The starting design was a 68-residue helical minibinder, modelled against a DUF1569 domain-containing protein from Bacteroidota. All structures and binding effects here were computed rather than measured, and may be mistaken.

Target sequence: MKNLFDNSTYDEIVHRLEQLRPEMKAQWGVMTPAQMLAHCKEAFKVPLSPVKLPRMFLGYILGPLMKHQLYNDKPWKRNLPTAPNFKIRDERNFDAEKNGLMQLINQFHHAGPDGISKYPHPMFGTFTPEQWGKSMYKHLDHHLTQFGV

Starting binder: MEYTEKEKQEFAKILLEAIENGIMKELLKDMSEEAKRNEAWAVLLVISEYGIVEIEPDDEYLDKIINN

Folding the sequences together gives this model.
Amino acid sequence: MKNLFDNSTYDEIVHRLEQLRPEMKAQWGVMTPAQMLAHCKEAFKVPLSPVKLPRMFLGYILGPLMKHQLYNDKPWKRNLPTAPNFKIRDERNFDAEKNGLMQLINQFHHAGPDGISKYPHPMFGTFTPEQWGKSMYKHLDHHLTQFGV
Amino acid sequence: MEYTEKEKQEFAKILLEAIENGIMKELLKDMSEEAKRNEAWAVLLVISEYGIVEIEPDDEYLDKIINN
Repeated sequence: MKNLFDNSTYDEIVHRLEQLRPEMKAQWGVMTPAQMLAHCKEAFKVPLSPVKLPRMFLGYILGPLMKHQLYNDKPWKRNLPTAPNFKIRDERNFDAEKNGLMQLINQFHHAGPDGISKYPHPMFGTFTPEQWGKSMYKHLDHHLTQFGV
Repeated sequence: MEYTEKEKQEFAKILLEAIENGIMKELLKDMSEEAKRNEAWAVLLVISEYGIVEIEPDDEYLDKIINN
């Protein structure tokens, strides 16, 4: 799995996001491009959080079953359920969401392996920097592919 | 550290049984509504990925996990 801390991977993601247009149709699911951008921004808040996020009770039991999937080479299933706090139901401004996501990706990449959160993920527990870099790329790649970019 | 595919499927079966027999509802009953939905999402994710029974991973099924 590619790692978002790598310069070539960062450049790939930026290039793919620049190809996204607000009128594009999802190949699966119901999100618009603007909603997908907003959804991806919510995912970046976890490794960029300045504070510890509350740990989920069943995360201790169920997290280990799923954690490896976040950063392995096996593609995500297309219609997996979205966490309730990452679910975008309202209309979003495409340019605002794109600029916001680009800013978070830039912040993540330039923070580097030592500059991101050391707090546990609420569901999955503690990630290594390598696991963070791979999981953030995998999530972005899944949703960019969702729109053909 | 990683579970086998058979072990993951057995966990999914246990979760499905806990939903159907009301154990999951009892386990979650004293949590806030936000916490219940987050916990039910974790259950839904596991049964969606590893369950042998096809389910629709939507808000209706999430409510079933919480309230059945």

The binder's third helix formed the core of the interface. Its Trp41 lay against target Met56, Met123 and the loop around Pro81, while its Leu45 and Val46 met a nonpolar patch around target Met66. Binder Glu39 hydrogen-bonded to the target backbone. Outside that helix, binder Tyr3, Phe11 and Leu15 together covered target Leu62 and Leu65, and binder Asp59 paired with target Lys87 and Arg89.

Each variant was made by editing the best binder so far, the incumbent, and was compared with it.

## Variant 1: Glu2 and Ser48

Glu2, a loop residue resting on target His68, was changed to Ile. Ser48 in helix 3, whose backbone hydrogen-bonded to target Lys77, went to Ala. Affinity was expected to stay about the same, so the starting design remained the incumbent. Ile2 had no stable partner, while Ala48 touched target Pro81 and kept the backbone bond, which needs no hydroxyl.

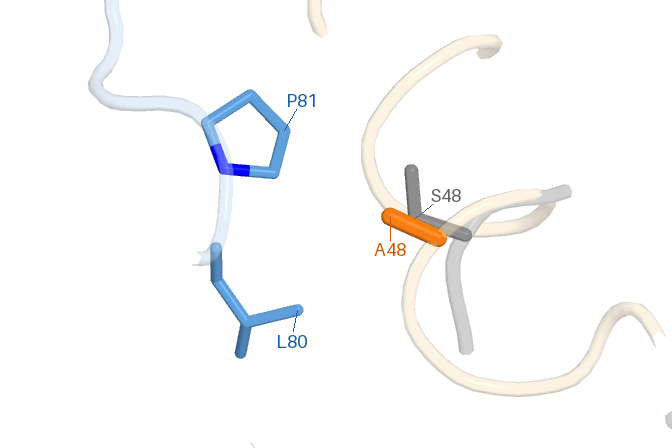
Ser48 to Ala beside target Leu80 and Pro81, with the old side chain gray, the new one orange and target residues blue. Only one of the repeated predictions is pictured each time, with dashes for its possible hydrogen bonds; only those that persist from model to model count as bonds in the text.

## Variant 2: Glu39 and Ser48

Glu39 to Phe was paired with Ser48 to Thr. Glu39 had lain against target Met56, Phe57 and Leu58, bonding to the backbone of the last two. The pair was expected to reduce affinity sharply, and the binder could not be placed reliably. Phenylalanine cannot make those hydrogen bonds, a plausible cause, though neither edit was isolated.

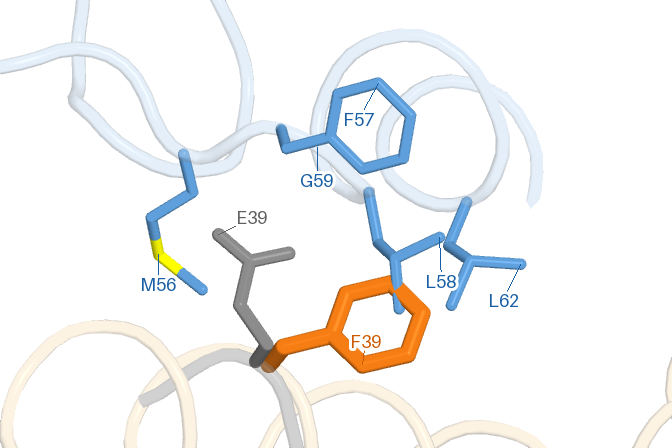
Glu39 to Phe, overlaid on the earlier pose, with target Met56, Phe57 and Leu58.

## Variant 3: Tyr3 and Glu49

Tyr3, in a loop against target Pro64 and Leu65, went to Phe. Glu49 in helix 3, which touched target Met66 and Lys77 and formed a salt bridge with Lys74, went to Gly. Predicted affinity hardly moved. Phe3 retained target Leu65, Gly49 only grazed the surface, and binder Leu45 exchanged target Leu80 for Phe124. The salt bridge appeared dispensable.

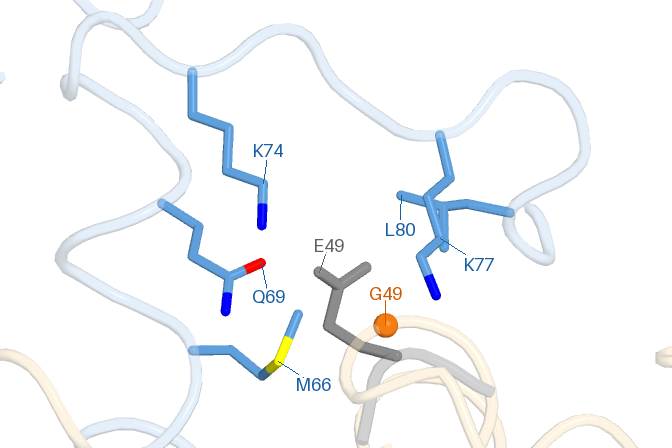
Glu49 to Gly, with target Met66, Lys74 and Lys77.

## Variant 4: Leu45

Leu45 to Glu altered a helix 3 residue nestled among target Met66, Leu80 and Pro81. This edit alone was expected to reduce affinity greatly. No dependable pose emerged, probably because a carboxylate pays heavily for leaving water to sit among nonpolar side chains.

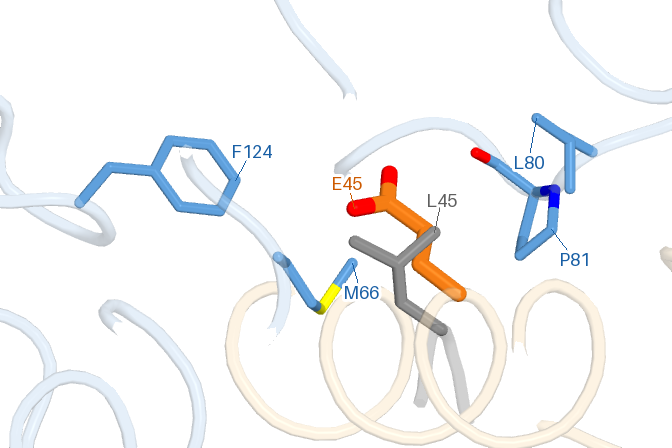
Leu45 to Glu, with target Met66, Leu80, Pro81 and Phe124.

## Variant 5: Lys8 and Ser48

Lys8 in helix 1, which just brushed target Leu65, was changed to Leu, together with Ser48 to Ala. No appreciable change in affinity was expected. Leu8 settled on target Leu65 and Ala48 on target Pro81, but that same leucine lost its contact with binder Val46 and its hydrogen bond to binder Tyr50. Gains and losses may have cancelled.

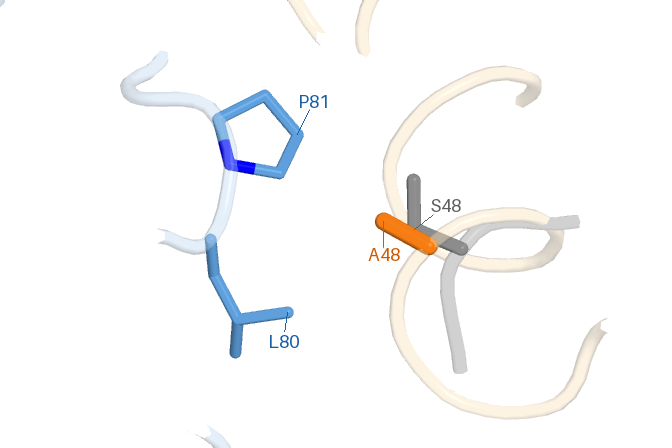
Ser48 to Ala, near target Leu80 and Pro81.

## Variant 6: Glu2 and Asn38

Glu2 to Ile returned, now with Asn38 to Glu, at a helix 3 position touching target Met56. A large reduction in affinity was expected, and the binding mode became uncertain. Since Ile2 had been tolerated in variant 1, suspicion fell on Glu38, which put another negative charge beside binder Glu39.

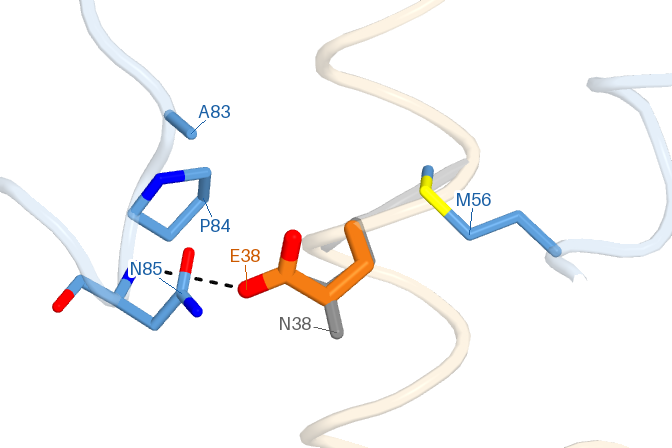
Asn38 to Glu, with target Met56, Pro84 and Asn85.

## Variant 7: Glu39 and Asp59

Glu39 to Phe was combined with Asp59 to Tyr, replacing the helix 4 partner of target Lys87 and Arg89. Together they were expected to reduce affinity severely. There was no trustworthy pose to inspect, and losing either the backbone hydrogen bonds or the salt bridges could have contributed.

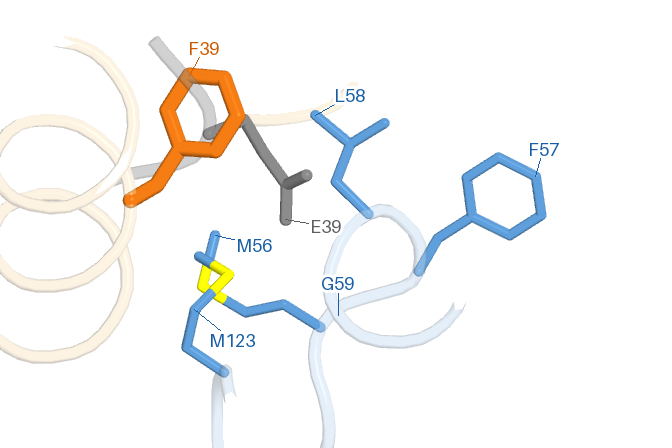
Glu39 to Phe, with target Met56, Phe57, Leu58 and Met123.

## Variant 8: Tyr3 and Glu49

Tyr3 to Ile and Glu49 to Thr revisited the contacts with target Leu65 and Lys74, respectively. Expected affinity stayed level with the incumbent's. Ile3 covered the same residues as tyrosine. Thr49 gave up the salt bridge but kept target Met66 and a backbone bond to Lys77, again suggesting that the charge added little.

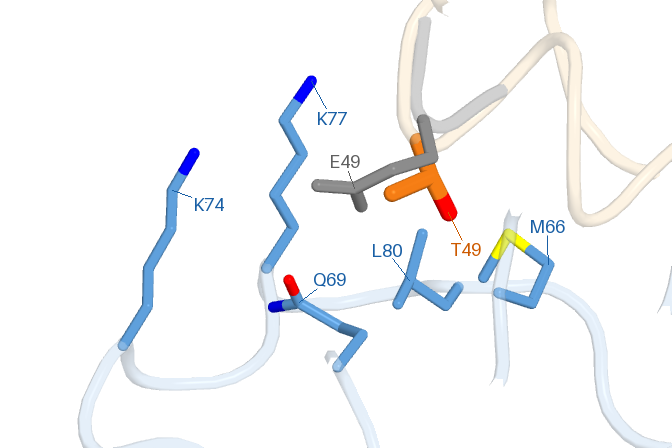
Glu49 to Thr, with target Met66, Lys74 and Lys77.

## Variant 9: Glu49

Glu49, still beside target Met66 and paired with Lys74, was changed to Val. The edit was expected to enhance affinity, and this variant became the incumbent. Val49 lay against target Met66 and Leu80 and kept the backbone bond, while binder Trp41 and Leu45 both reached target Phe124. Valine probably suited this greasy patch, being as compact as threonine without its hydroxyl and offering surface that glycine lacks.

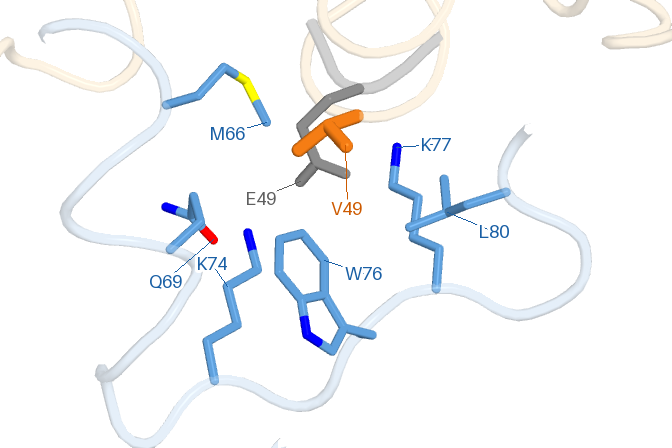
Glu49 to Val, with target Met66, Lys74, Trp76 and Leu80.

## Variant 10: Ser48

Ser48 to Ala was tried alone, on an incumbent whose serine touched target Pro81 and bonded through its backbone to Lys77. It was expected to leave affinity essentially unchanged. Both contacts survived, although binder Leu45 lost target Phe124. The hydroxyl seemed unimportant.

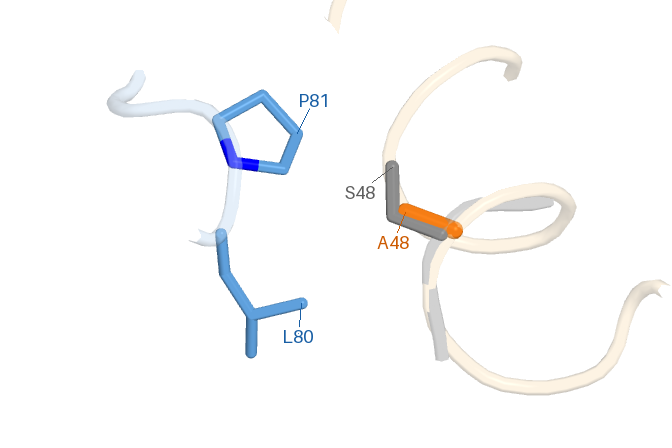
Ser48 to Ala, alongside target Leu80 and Pro81.

## Variant 11: Leu27 and Asn38

Leu27 in helix 2, which leaned on target Phe57, went to His. Asn38, now only skimming target Met56, Pro84 and Asn85, went to Phe. Predicted affinity fell steeply, and no reliable placement was found. Histidine may have spoiled a nonpolar contact, or the rigid phenyl ring may not have fitted.

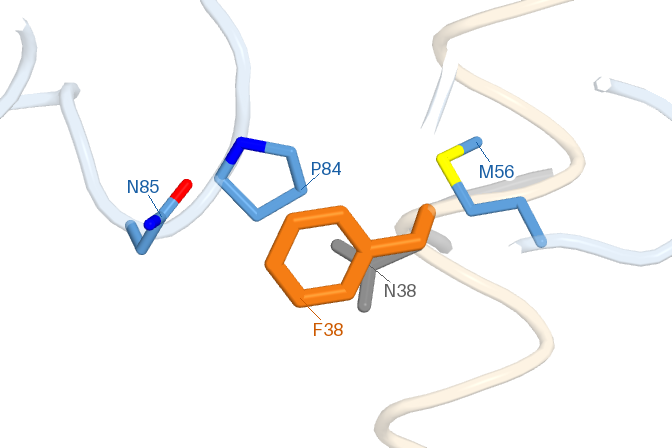
Asn38 to Phe, with target Met56, Pro84 and Asn85.

## Variant 12: Glu39

Glu39 to Val changed only the residue bonded to the backbone of target Phe57 and Leu58. It was expected to reduce affinity greatly, and left the pose unresolved. This isolated the importance of Glu39. A carboxylate can accept hydrogen bonds from exposed backbone NH groups at the start of a helix, a likely role here that neither valine nor phenylalanine could fill.

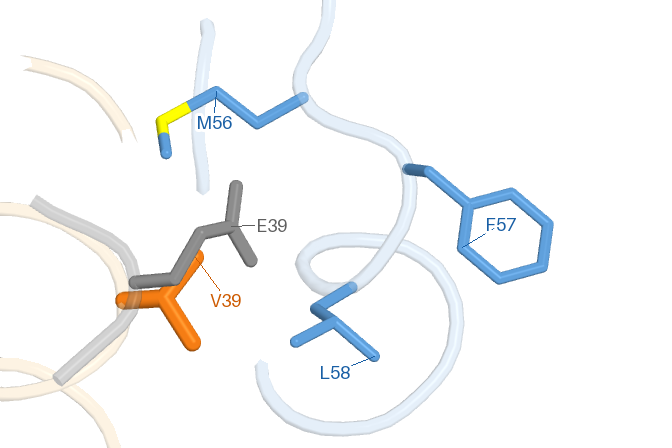
Glu39 to Val, with target Met56, Phe57 and Leu58.

## Variant 13: Asn38 and Tyr50

The loosely engaged Asn38 went to Met, and Tyr50 to Phe. From the loop after helix 3, Tyr50 had touched target Leu65, Met66 and Gln69, hydrogen-bonding to Gln69 and the Leu65 backbone. Enhanced affinity was expected, and both edits joined Val49 in the incumbent.

Met38 rested on target Met56, Pro84 and Asn85, and Phe50 kept its neighbours without the hydrogen bonds. Among other shifts, binder Glu2 bonded to target Gln69 and binder Glu5 paired with target Lys74, while binder Leu27 left target Phe57. Flexible, uncharged methionine may have fitted where glutamate and phenylalanine could not, but the credit could not be divided between the edits.

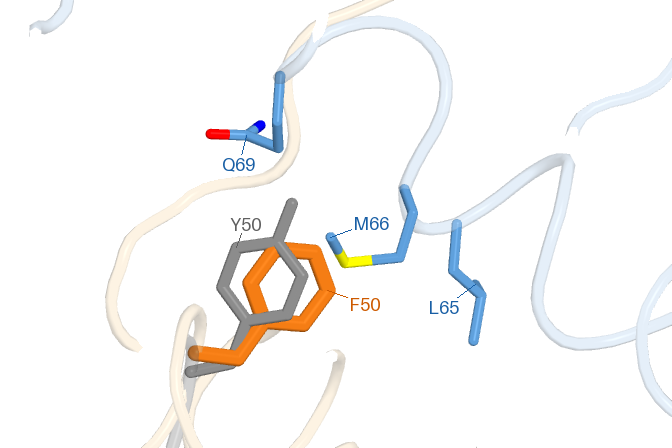
Tyr50 to Phe, with target Leu65, Met66 and Gln69.

## Variant 14: Val53

Val53 to Ile enlarged a loop residue with no lasting target contact. The prediction was for similar affinity. Ile53 found no partner either, so the added carbon presumably had nothing to offer the interface.

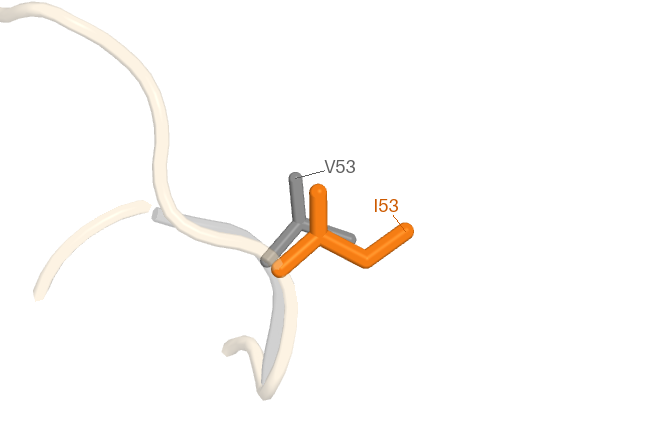
Val53 to Ile, with no target residue near enough to draw.

## Variant 15: Val46 and Pro57

Val46 in helix 3, against target Leu62 and Met66, went to Met. Pro57, in a loop against target Leu80 and Pro81, went to Ala. Affinity was expected to hold steady. Met46 added target Leu65, but Ala57 kept only target Pro81 and binder Leu45 lost target Phe124, perhaps an even trade.

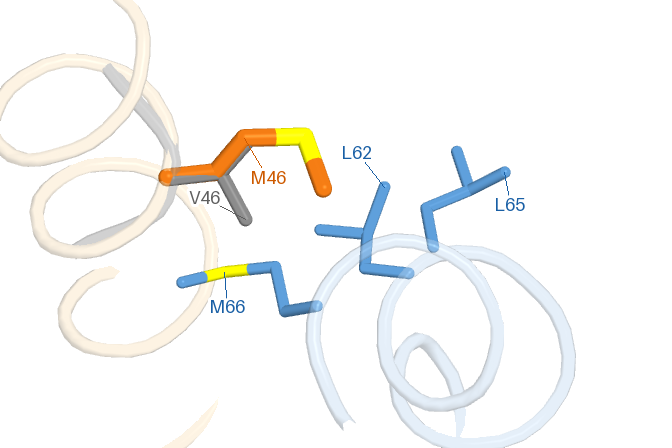
Val46 to Met, with target Leu62, Leu65 and Met66.

## Variant 16: Glu2 and Asp59

Glu2, by now hydrogen-bonded to target His68, Gln69 and Asn72, went to Ser. Asp59, paired with target Lys87 and Arg89, went to Leu. These edits were expected to reduce affinity. Ser2 had no steady contact, Leu59 scarcely reached the basic pair, and binder Glu5 lost its bridge to target Lys74. Peripheral polar contacts probably mattered, though either edit could have been responsible.

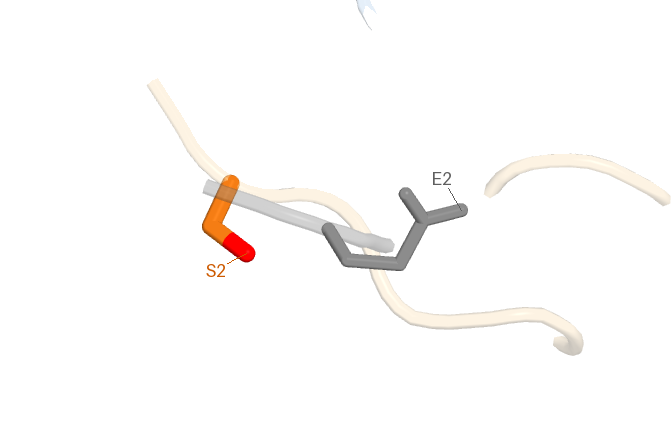
Glu2 to Ser, with the old binder overlaid on the new pose and no target residue close enough to show.

## Variant 17: Leu45

Leu45, now touching target Met66, Pro81 and Phe124, was changed to Arg. The expected reduction in affinity was large. Arg45 retained only target Met66, and binder Val49 and Phe50 lost target Trp76 and Gln69, respectively. With both charges having fared badly, this site appeared to need a nonpolar side chain.

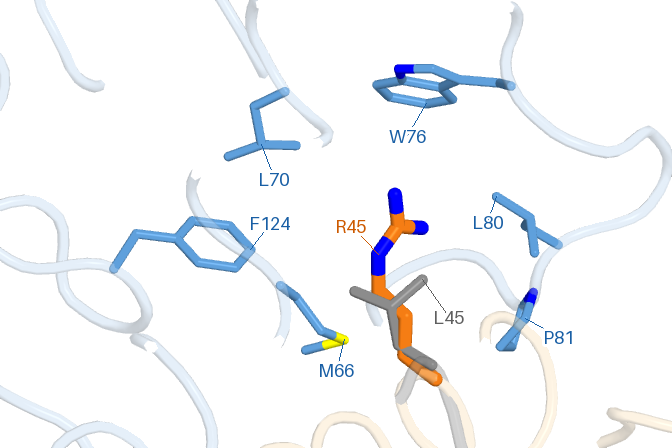
Leu45 to Arg, with target Met66, Trp76, Pro81 and Phe124.

## Variant 18: Tyr3

Tyr3, resting on target Leu65, was changed to Phe on its own. The edit was expected to make little difference to affinity. Phe3 made the same contact, suggesting that the hydroxyl contributed little.

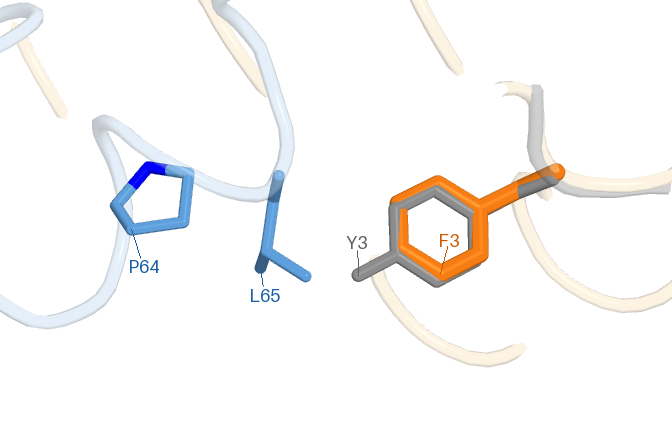
Tyr3 to Phe, with target Pro64 and Leu65.

## Variant 19: Lys8 and Pro57

Lys8, which now sat near the like charge of target Lys74, went to Val. Pro57, against target Leu80 and Pro81, went to Asp. The combination was expected to enhance affinity, and both edits were kept.

Val8 lightly touched target Leu65 and Met66, and Asp57 had no consistent partner. Binder Phe11 gained target Ile61 and Leu62, and binder Tyr3 gained target Pro64, while some contacts with target Gln69, Trp76 and Pro81 lapsed. Relief of charge repulsion may have helped, as might an aspartate stabilizing the start of helix 4, but the contacts did not settle the cause.

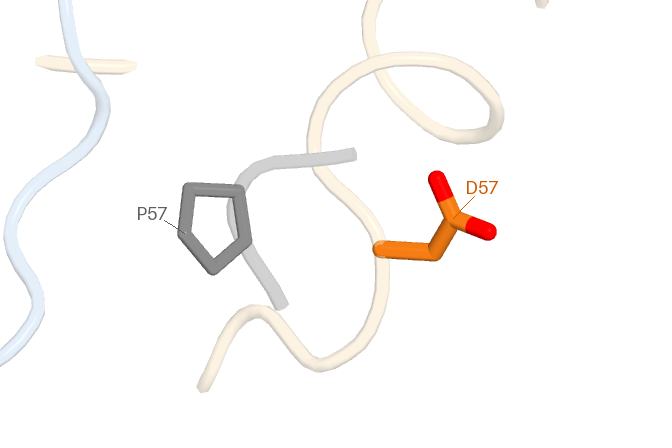
Pro57 to Asp, with the old binder overlaid on the new pose and no target residue within drawing range.

## What the target favored

Variant 19 was the best design overall, with predicted affinity far above that of the start. It carried Lys8 to Val, Asn38 to Met, Glu49 to Val, Tyr50 to Phe and Pro57 to Asp.

Final binder: MEYTEKEVQEFAKILLEAIENGIMKELLKDMSEEAKRMEAWAVLLVISVFGIVEIEDDDEYLDKIINN

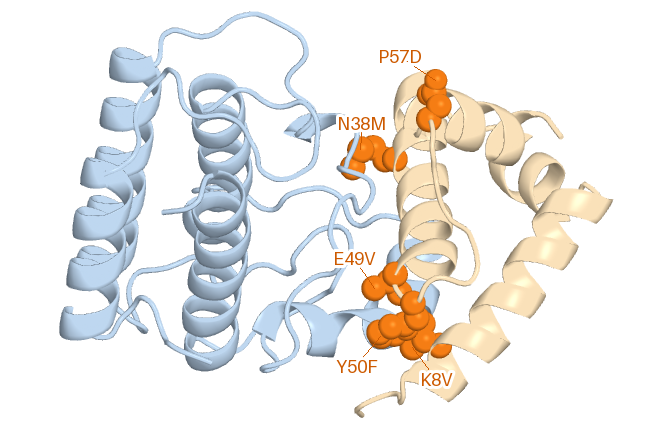
The final complex, with the target pale blue, the binder pale orange and side chains that differ from the start as orange spheres.

The predictions favored a largely nonpolar face on binder helix 3, anchored to the target backbone by Glu39. That face was best served by leucine at 45, against target Met66, Pro81 and Phe124, and a compact hydrophobic residue at 49, against target Met66 and Leu80. Binder Trp41 made broad contacts but was never edited, so its importance was inferred from structure alone. Binder Met38 with Phe50, and Val8 with Asp57, were favored as pairs.

At the rim, the predictions supported keeping the binder's acidic Glu2 and Asp59, facing target His68 and Arg89, though their separate contributions were unresolved. Binder positions 3, 46, 48 and 53 tolerated the replacements tried. The clearest things to avoid were a charge at 45 and a hydrophobic replacement for Glu39. On weaker evidence from paired edits, the predictions also disfavored an acid or an aromatic ring at 38, and histidine at 27.